# A nanobody against TusB, substitution by substitution

Our target is the sulfurtransferase complex subunit TusB from Simiduia: MTTLHIVSKSLANADVQIALVTAQKKDAIVLIGDAVYALFDKSTIETKAKIFALSPDLNARGLDISTDTIQTIVELVDYAGFVKLTESHHPIVSWY

Our starting binder is this nanobody: EVQLVESGGGLVQPGGSLRLSCAASGRTSRTLFMGWYRQAPGKGRELVAGILASDGTTGYADSVKGRFTISRDNAKNTLYLQMNSLRPEDTAVYYCAFLVPPSRTPPSIVHRYWGQGTLVTVSS

In silico complex, binder last:
Amino acid sequence: MTTLHIVSKSLANADVQIALVTAQKKDAIVLIGDAVYALFDKSTIETKAKIFALSPDLNARGLDISTDTIQTIVELVDYAGFVKLTESHHPIVSWY
Amino acid sequence: EVQLVESGGGLVQPGGSLRLSCAASGRTSRTLFMGWYRQAPGKGRELVAGILASDGTTGYADSVKGRFTISRDNAKNTLYLQMNSLRPEDTAVYYCAFLVPPSRTPPSIVHRYWGQGTLVTVSS
Repeated sequence: MTTLHIVSKSLANADVQIALVTAQKKDAIVLIGDAVYALFDKSTIETKAKIFALSPDLNARGLDISTDTIQTIVELVDYAGFVKLTESHHPIVSWY
Repeated sequence: EVQLVESGGGLVQPGGSLRLSCAASGRTSRTLFMGWYRQAPGKGRELVAGILASDGTTGYADSVKGRFTISRDNAKNTLYLQMNSLRPEDTAVYYCAFLVPPSRTPPSIVHRYWGQGTLVTVSS
């Protein structure tokens, strides 16, 4: 299974949390929009899947994780990286 | 469903300009990404330019930066690609693509919709 989960609001939602805990190692979670705030609440981030966050959305909110240990479990992606995720995973699932 | 129709391709000399249009119809209000791809004969389809709907961020392939400009007219539901300083290596079929979650109820399976393509030929 190589599912991409796009989360735009919050990781705290119960259905999103179920998706996180059931996701497989080859799956990916990308945080966009307001969901990037989840990087500052590590308790909501528990998954086998690779976690990505859209750096333009962090920048737009004035958020900086350059000195935060969350970098050990999250990879920042720009525009090109986000598009590559949508091209290398199937299905793509959106959580609004 | 979402339907995309490209137009504006044609034959142009090196150094010339073309403006491509992609008219979108259907339920596009929740679009996550929209962009232009191109495919030269015998080659893979490559992303040329795109817009992320979350914040309006635009991005370009290195080969077209400074020459191409992507834009959108929300009122007309149309995506544009202004191509300036065209080169023979820009010759390709150009496709627009929209990445759309058609259902409002999460989780929504996201689909990538494609137009039929429009041919751009830059004669050497």

The site has two main parts. A helical face, carrying target Y79, F82, V83 and T86, meets the nanobody's framework and its binding loops, the CDRs. Beside it, the target's C-terminal stretch, I92 to Y96, pairs with CDR3 through backbone hydrogen bonds. Numbering is sequential along each chain and follows no antibody scheme.

All the structures and effects we discuss are computed predictions, judged at the interface, and none is measured. Each design is compared with the best so far, which we call the template.

## The helical face around target Y79

We begin in CDR2 with G59->K, at a glycine that only grazes target Y79. Computed binding goes down sharply. The nanobody has no reliable placement, so we cannot say what the lysine touches, though it may simply lack room.

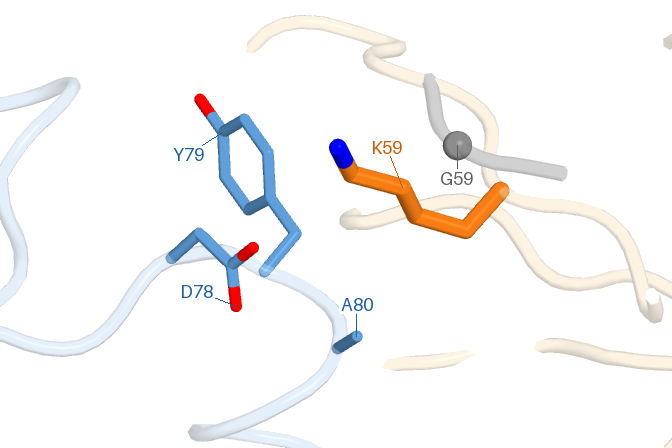
G59->K near target D78, Y79 and A80, with the old side chain in gray, the new one in orange and target residues in blue. These views use one predicted model apiece and draw its polar contacts as dashes; the text goes by what most predictions agree on, which may be fewer bonds.

Next is G50->W, also in CDR2, where the glycine backbone hydrogen-bonds to target Y79. The predicted effect is strongly negative. No trustworthy complex emerges, plausibly because an indole ring cannot fit so close to that tyrosine.

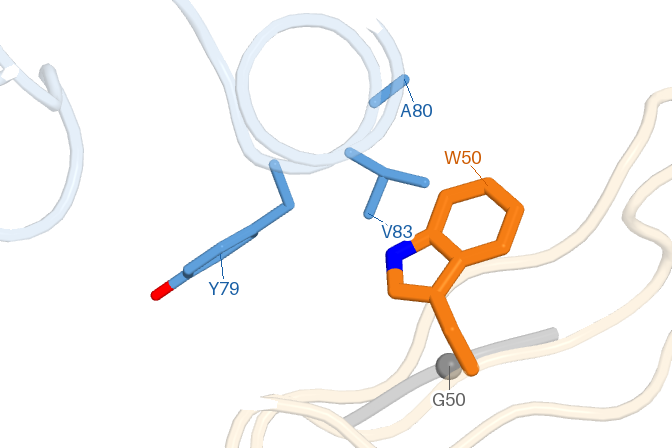
G50->W beside target Y79, A80 and V83.

In CDR1, F33->L replaces a ring that rests on target Y79 and V83. This is predicted to be neutral, and the template stays. Leucine lies against target F82 and V83, while binder L47 loses contact with target Y79. One hydrophobic arrangement seems to stand in for another.

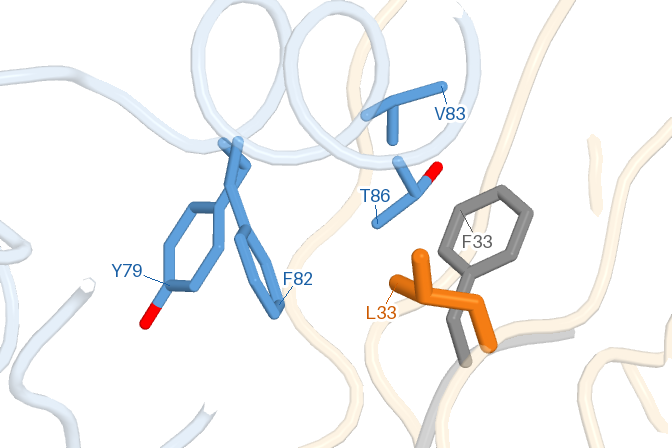
F33->L among target Y79, F82, V83 and T86.

G59->R puts arginine at the glycine that skims target Y79. The design is predicted to bind worse. Its position on the target is uncertain, but a long, charged side chain may be hard to accommodate here.

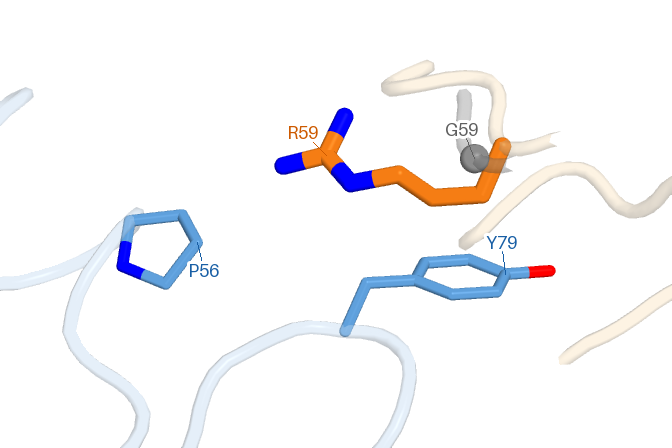
G59->R with target P56 and Y79.

What about G59->A, which adds a methyl group at the same light contact with target Y79? Computed binding goes down, again without a dependable structure. Perhaps space is very tight, or the backbone needs a shape that glycine adopts most easily.

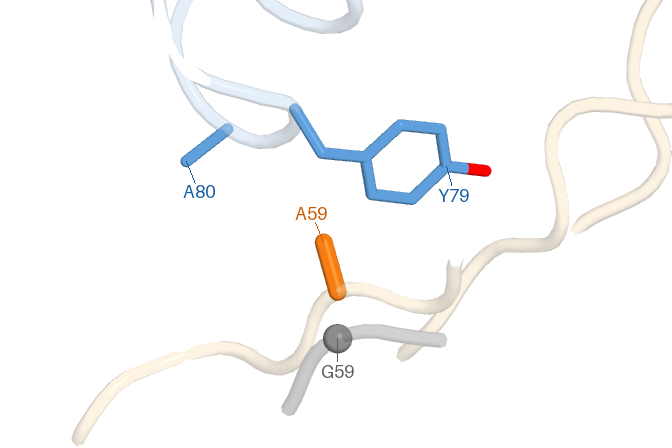
G59->A next to target Y79 and A80.

F33->Y adds a hydroxyl to the binder ring lying on target Y79 and V83. The substitution is predicted to be deleterious. We have no reliable contacts to read, but since leucine is tolerated, burying a polar group in this hydrophobic patch may be the cost.

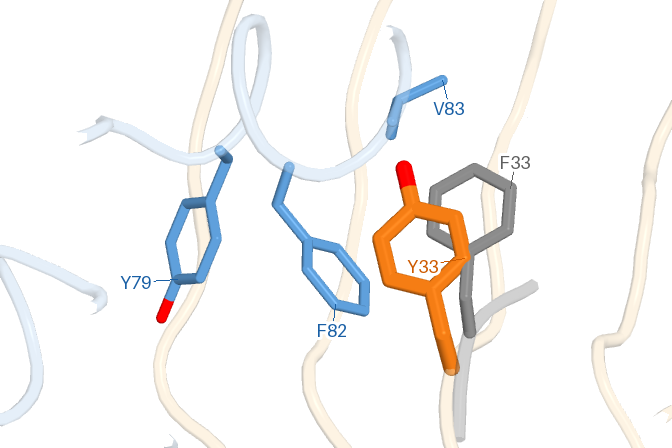
F33->Y with target Y79, F82 and V83.

With G50->Y we return to the glycine whose backbone bonds to target Y79. This design is predicted to bind far worse. The complex is poorly defined, as with tryptophan, suggesting that large aromatic rings do not fit.

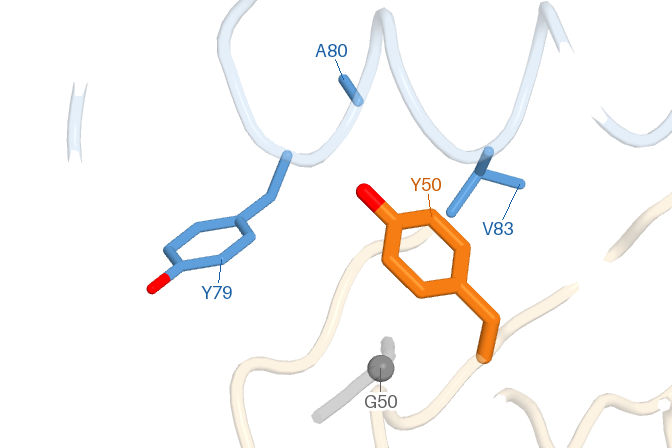
G50->Y near target Y79, A80 and V83.

G59->V places a branched, hydrophobic side chain where glycine brushes target Y79. It is predicted to impair binding severely. No clear binding mode results, and because valine is uncharged, charge alone is unlikely to explain the trouble at this position.

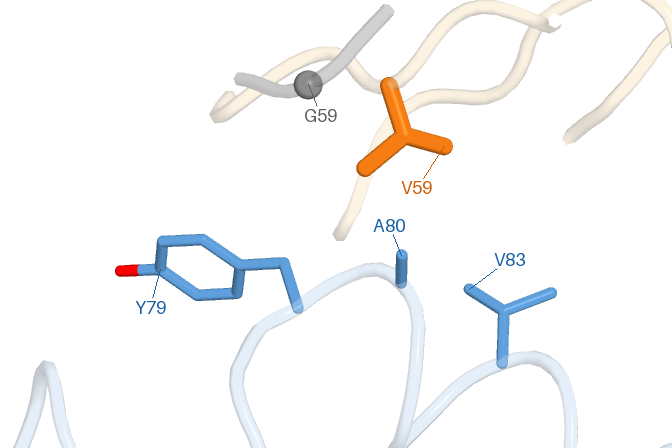
G59->V alongside target Y79, A80 and V83.

## The CDR3 and CDR2 loops

Over in CDR3, P107->N changes a proline that leans on target W95. Computed binding is about the same, so we keep the starting template. Asparagine also lies against that tryptophan, although binder P106 loses target Y96. The contact apparently does not require a proline ring.

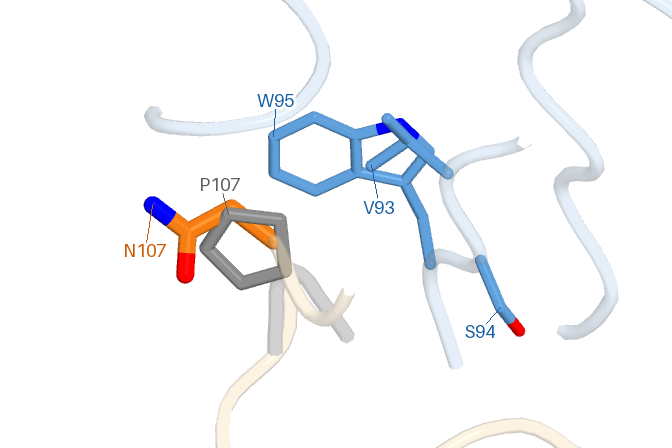
P107->N by target V93, S94 and W95.

Back in CDR2, G50->N gives an amide side chain to the glycine that hydrogen-bonds to target Y79. Computed binding goes up, and this design becomes the template.

Asparagine packs against target Y79 in place of the backbone bond, and its neighbors adjust. Binder F33 gains target F82, and binder D55 forms a salt bridge with target R61. Binder Y37 trades its hydrogen bond to target E87 for contact with target V83, while binder L52 leaves target L54 and Y79. A modest side chain probably fills space too small for an aromatic ring, though the wider rearrangement may matter as much.

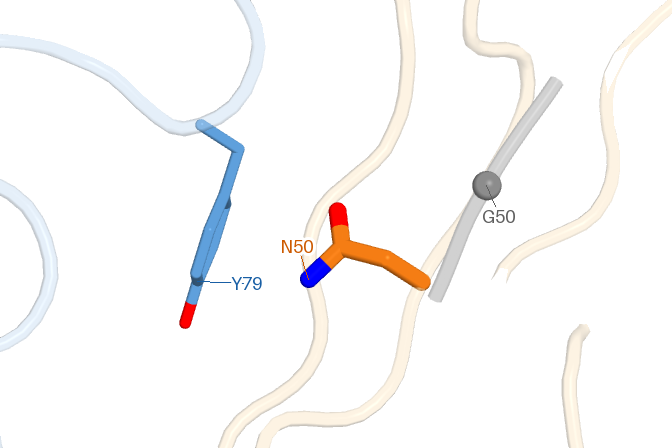
G50->N beside target Y79.

Further along the loop, S54->I changes a serine in faint contact with target I32 and G33. The substitution is predicted to be beneficial, and we carry it forward. Isoleucine only brushes target S8 and G33, but binder L52 regains target Y79. The benefit may therefore be indirect, through the way the loop sits.

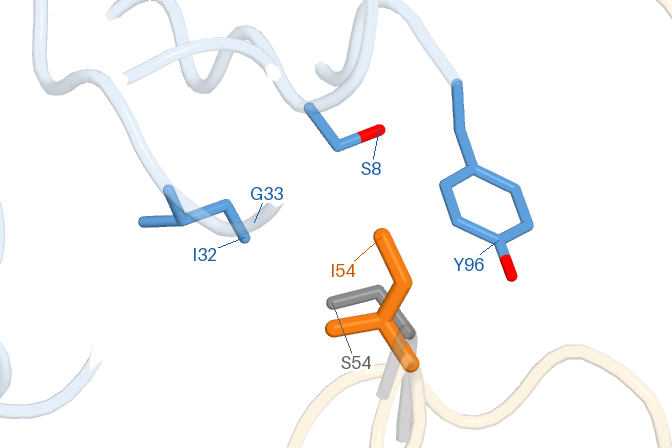
S54->I with target S8, I32, G33 and Y96.

## The paired strand and the neighboring helix

S108->G removes the side chain from a CDR3 serine that pairs, backbone to backbone, with target S94. The predicted effect is large and negative. The nanobody cannot be placed with confidence. Glycine can make the same bond, so added loop flexibility is a plausible cause.

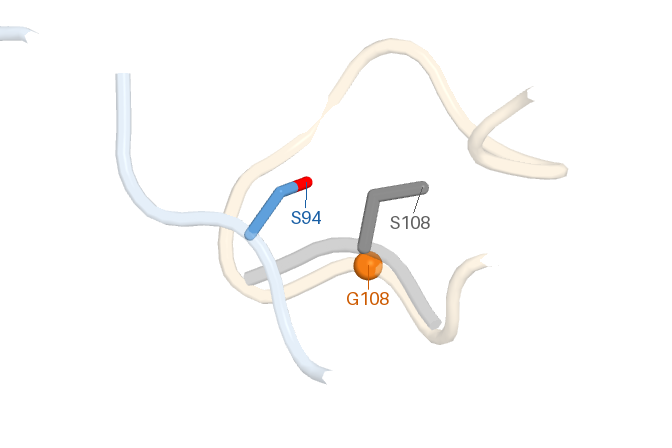
S108->G opposite target S94.

G59->W brings an aromatic ring to the CDR2 glycine at the edge of target Y79. Computed binding goes down steeply, and the complex is left uncertain. Small, branched, charged and aromatic replacements all lose ground, which points to a need for glycine itself.

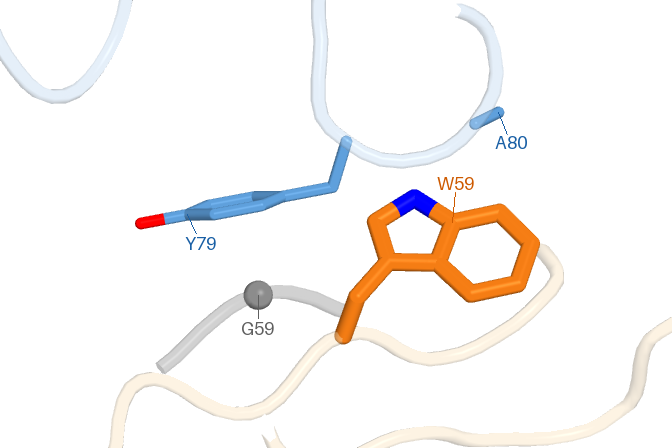
G59->W near target Y79 and A80.

In CDR3, L99->T replaces a leucine that sits against target T86. This is predicted to be highly deleterious. Without a credible structure, we can only infer that the shorter, more polar threonine fails to supply leucine's nonpolar packing.

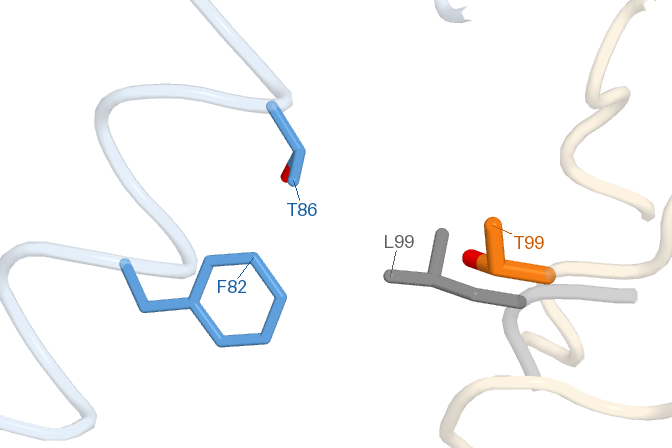
L99->T with target F82 and T86.

R112->Y changes another CDR3 partner of target T86. The arginine packs against that threonine and hydrogen-bonds to both its side chain and its backbone. The design is predicted to bind much worse.

Tyrosine keeps the packing and the side-chain bond but loses the bond to the backbone. Elsewhere, binder P106 lets go of target W95, and binder S108 picks up target Y96. Arginine's reach and multiple hydrogen-bond donors probably provide an anchor that a hydroxyl cannot match.

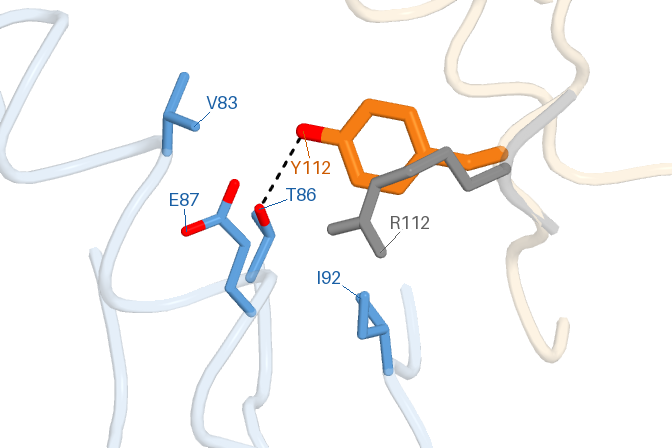
R112->Y among target V83, T86, E87 and I92.

## CDR3 along the target's C-terminus

R104->P changes a CDR3 arginine that has no lasting contact with the target. It is predicted to improve binding, and it joins the template. Proline itself only grazes target Y96, but binder S108 now packs against that tyrosine, and binder I54 against target S8. Because proline restricts the backbone, it may hold the loop in a shape that suits the site.

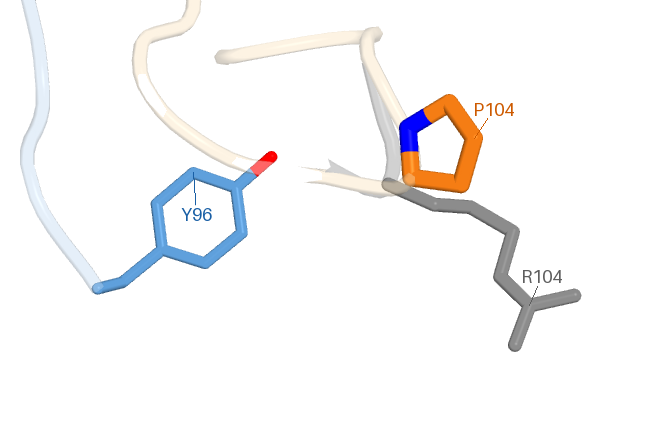
R104->P beside target Y96.

On this template we revisit S108->G. The serine now touches target Y96 as well as pairing with the backbone of target S94. Computed binding goes down, though less steeply than before.

Glycine keeps the pairing and adds a hydrogen bond to target S94, and binder P107 gains target V93. However, the serine's contact with target Y96 disappears, binder L99 loses target T86, and binder P101 loses target S94. A looser loop would fit the result on both templates.

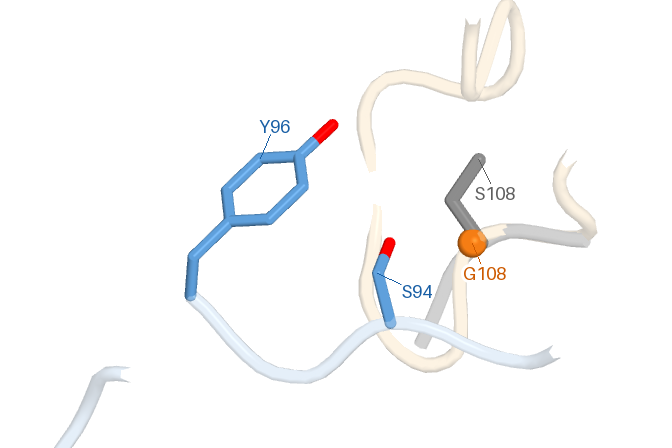
S108->G with target S94 and Y96.

Next door, I109->E puts a negative charge where isoleucine lightly touches target I92. The predicted effect is strongly negative, and the template stands. Glutamate lies against target P91 and binder R30 gains target Y96, while binder P106 loses target W95. These contacts do not clearly explain so large a drop, although partly shielding a charge from water, with no partner for it, could contribute.

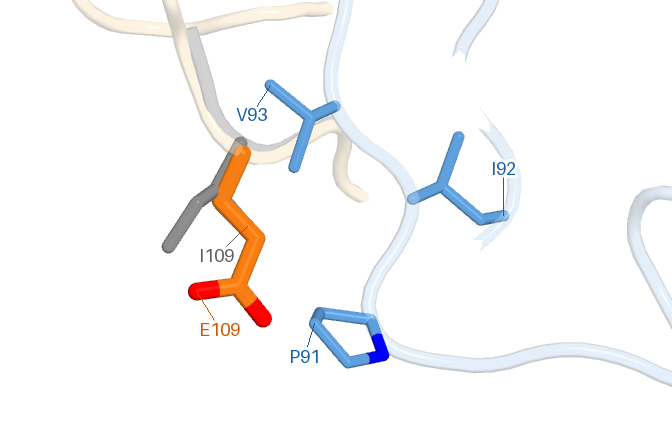
I109->E near target P91, I92 and V93.

## The whole interface

The best design carries G50->N + S54->I + R104->P. It is predicted to bind far better than the starting nanobody, and its interface is modelled with confidence.

Here is its sequence: EVQLVESGGGLVQPGGSLRLSCAASGRTSRTLFMGWYRQAPGKGRELVANILAIDGTTGYADSVKGRFTISRDNAKNTLYLQMNSLRPEDTAVYYCAFLVPPSPTPPSIVHRYWGQGTLVTVSS

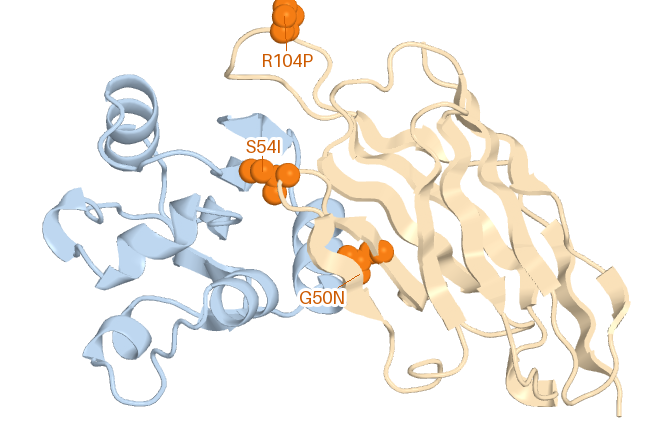
The final complex, with the target in pale blue, the binder in pale orange and the side chains changed by G50->N + S54->I + R104->P as orange spheres.

So what does TusB want from a binder? Over target Y79, F82 and V83, the predictions favor a largely hydrophobic surface, supplied by binder F33, Y37, L47 and L52. Binder position 33 accepts phenylalanine or leucine, position 50 does best with asparagine among the residues tried, and position 59 favors glycine. At the rim, isoleucine is preferred to serine at binder position 54, and binder D55 pairs with target R61, although it also lies near the like-charged target D57.

Along the target's C-terminal stretch, the predictions favor a CDR3 that appears to hold its shape. Binder S108 and V110 pair with the backbones of target S94 and I92, respectively, and binder P101, P106 and P107 cover target S94 to Y96. Proline is preferred to arginine at binder position 104, while position 107 also accepts asparagine. Target T86 is best served by nonpolar L99 and hydrogen-bonding R112 on the binder.

The binder changes that the predictions advise against are a side chain at 59, large rings at 50, tyrosine at 33 or 112, threonine at 99, glycine at 108 and glutamate at 109.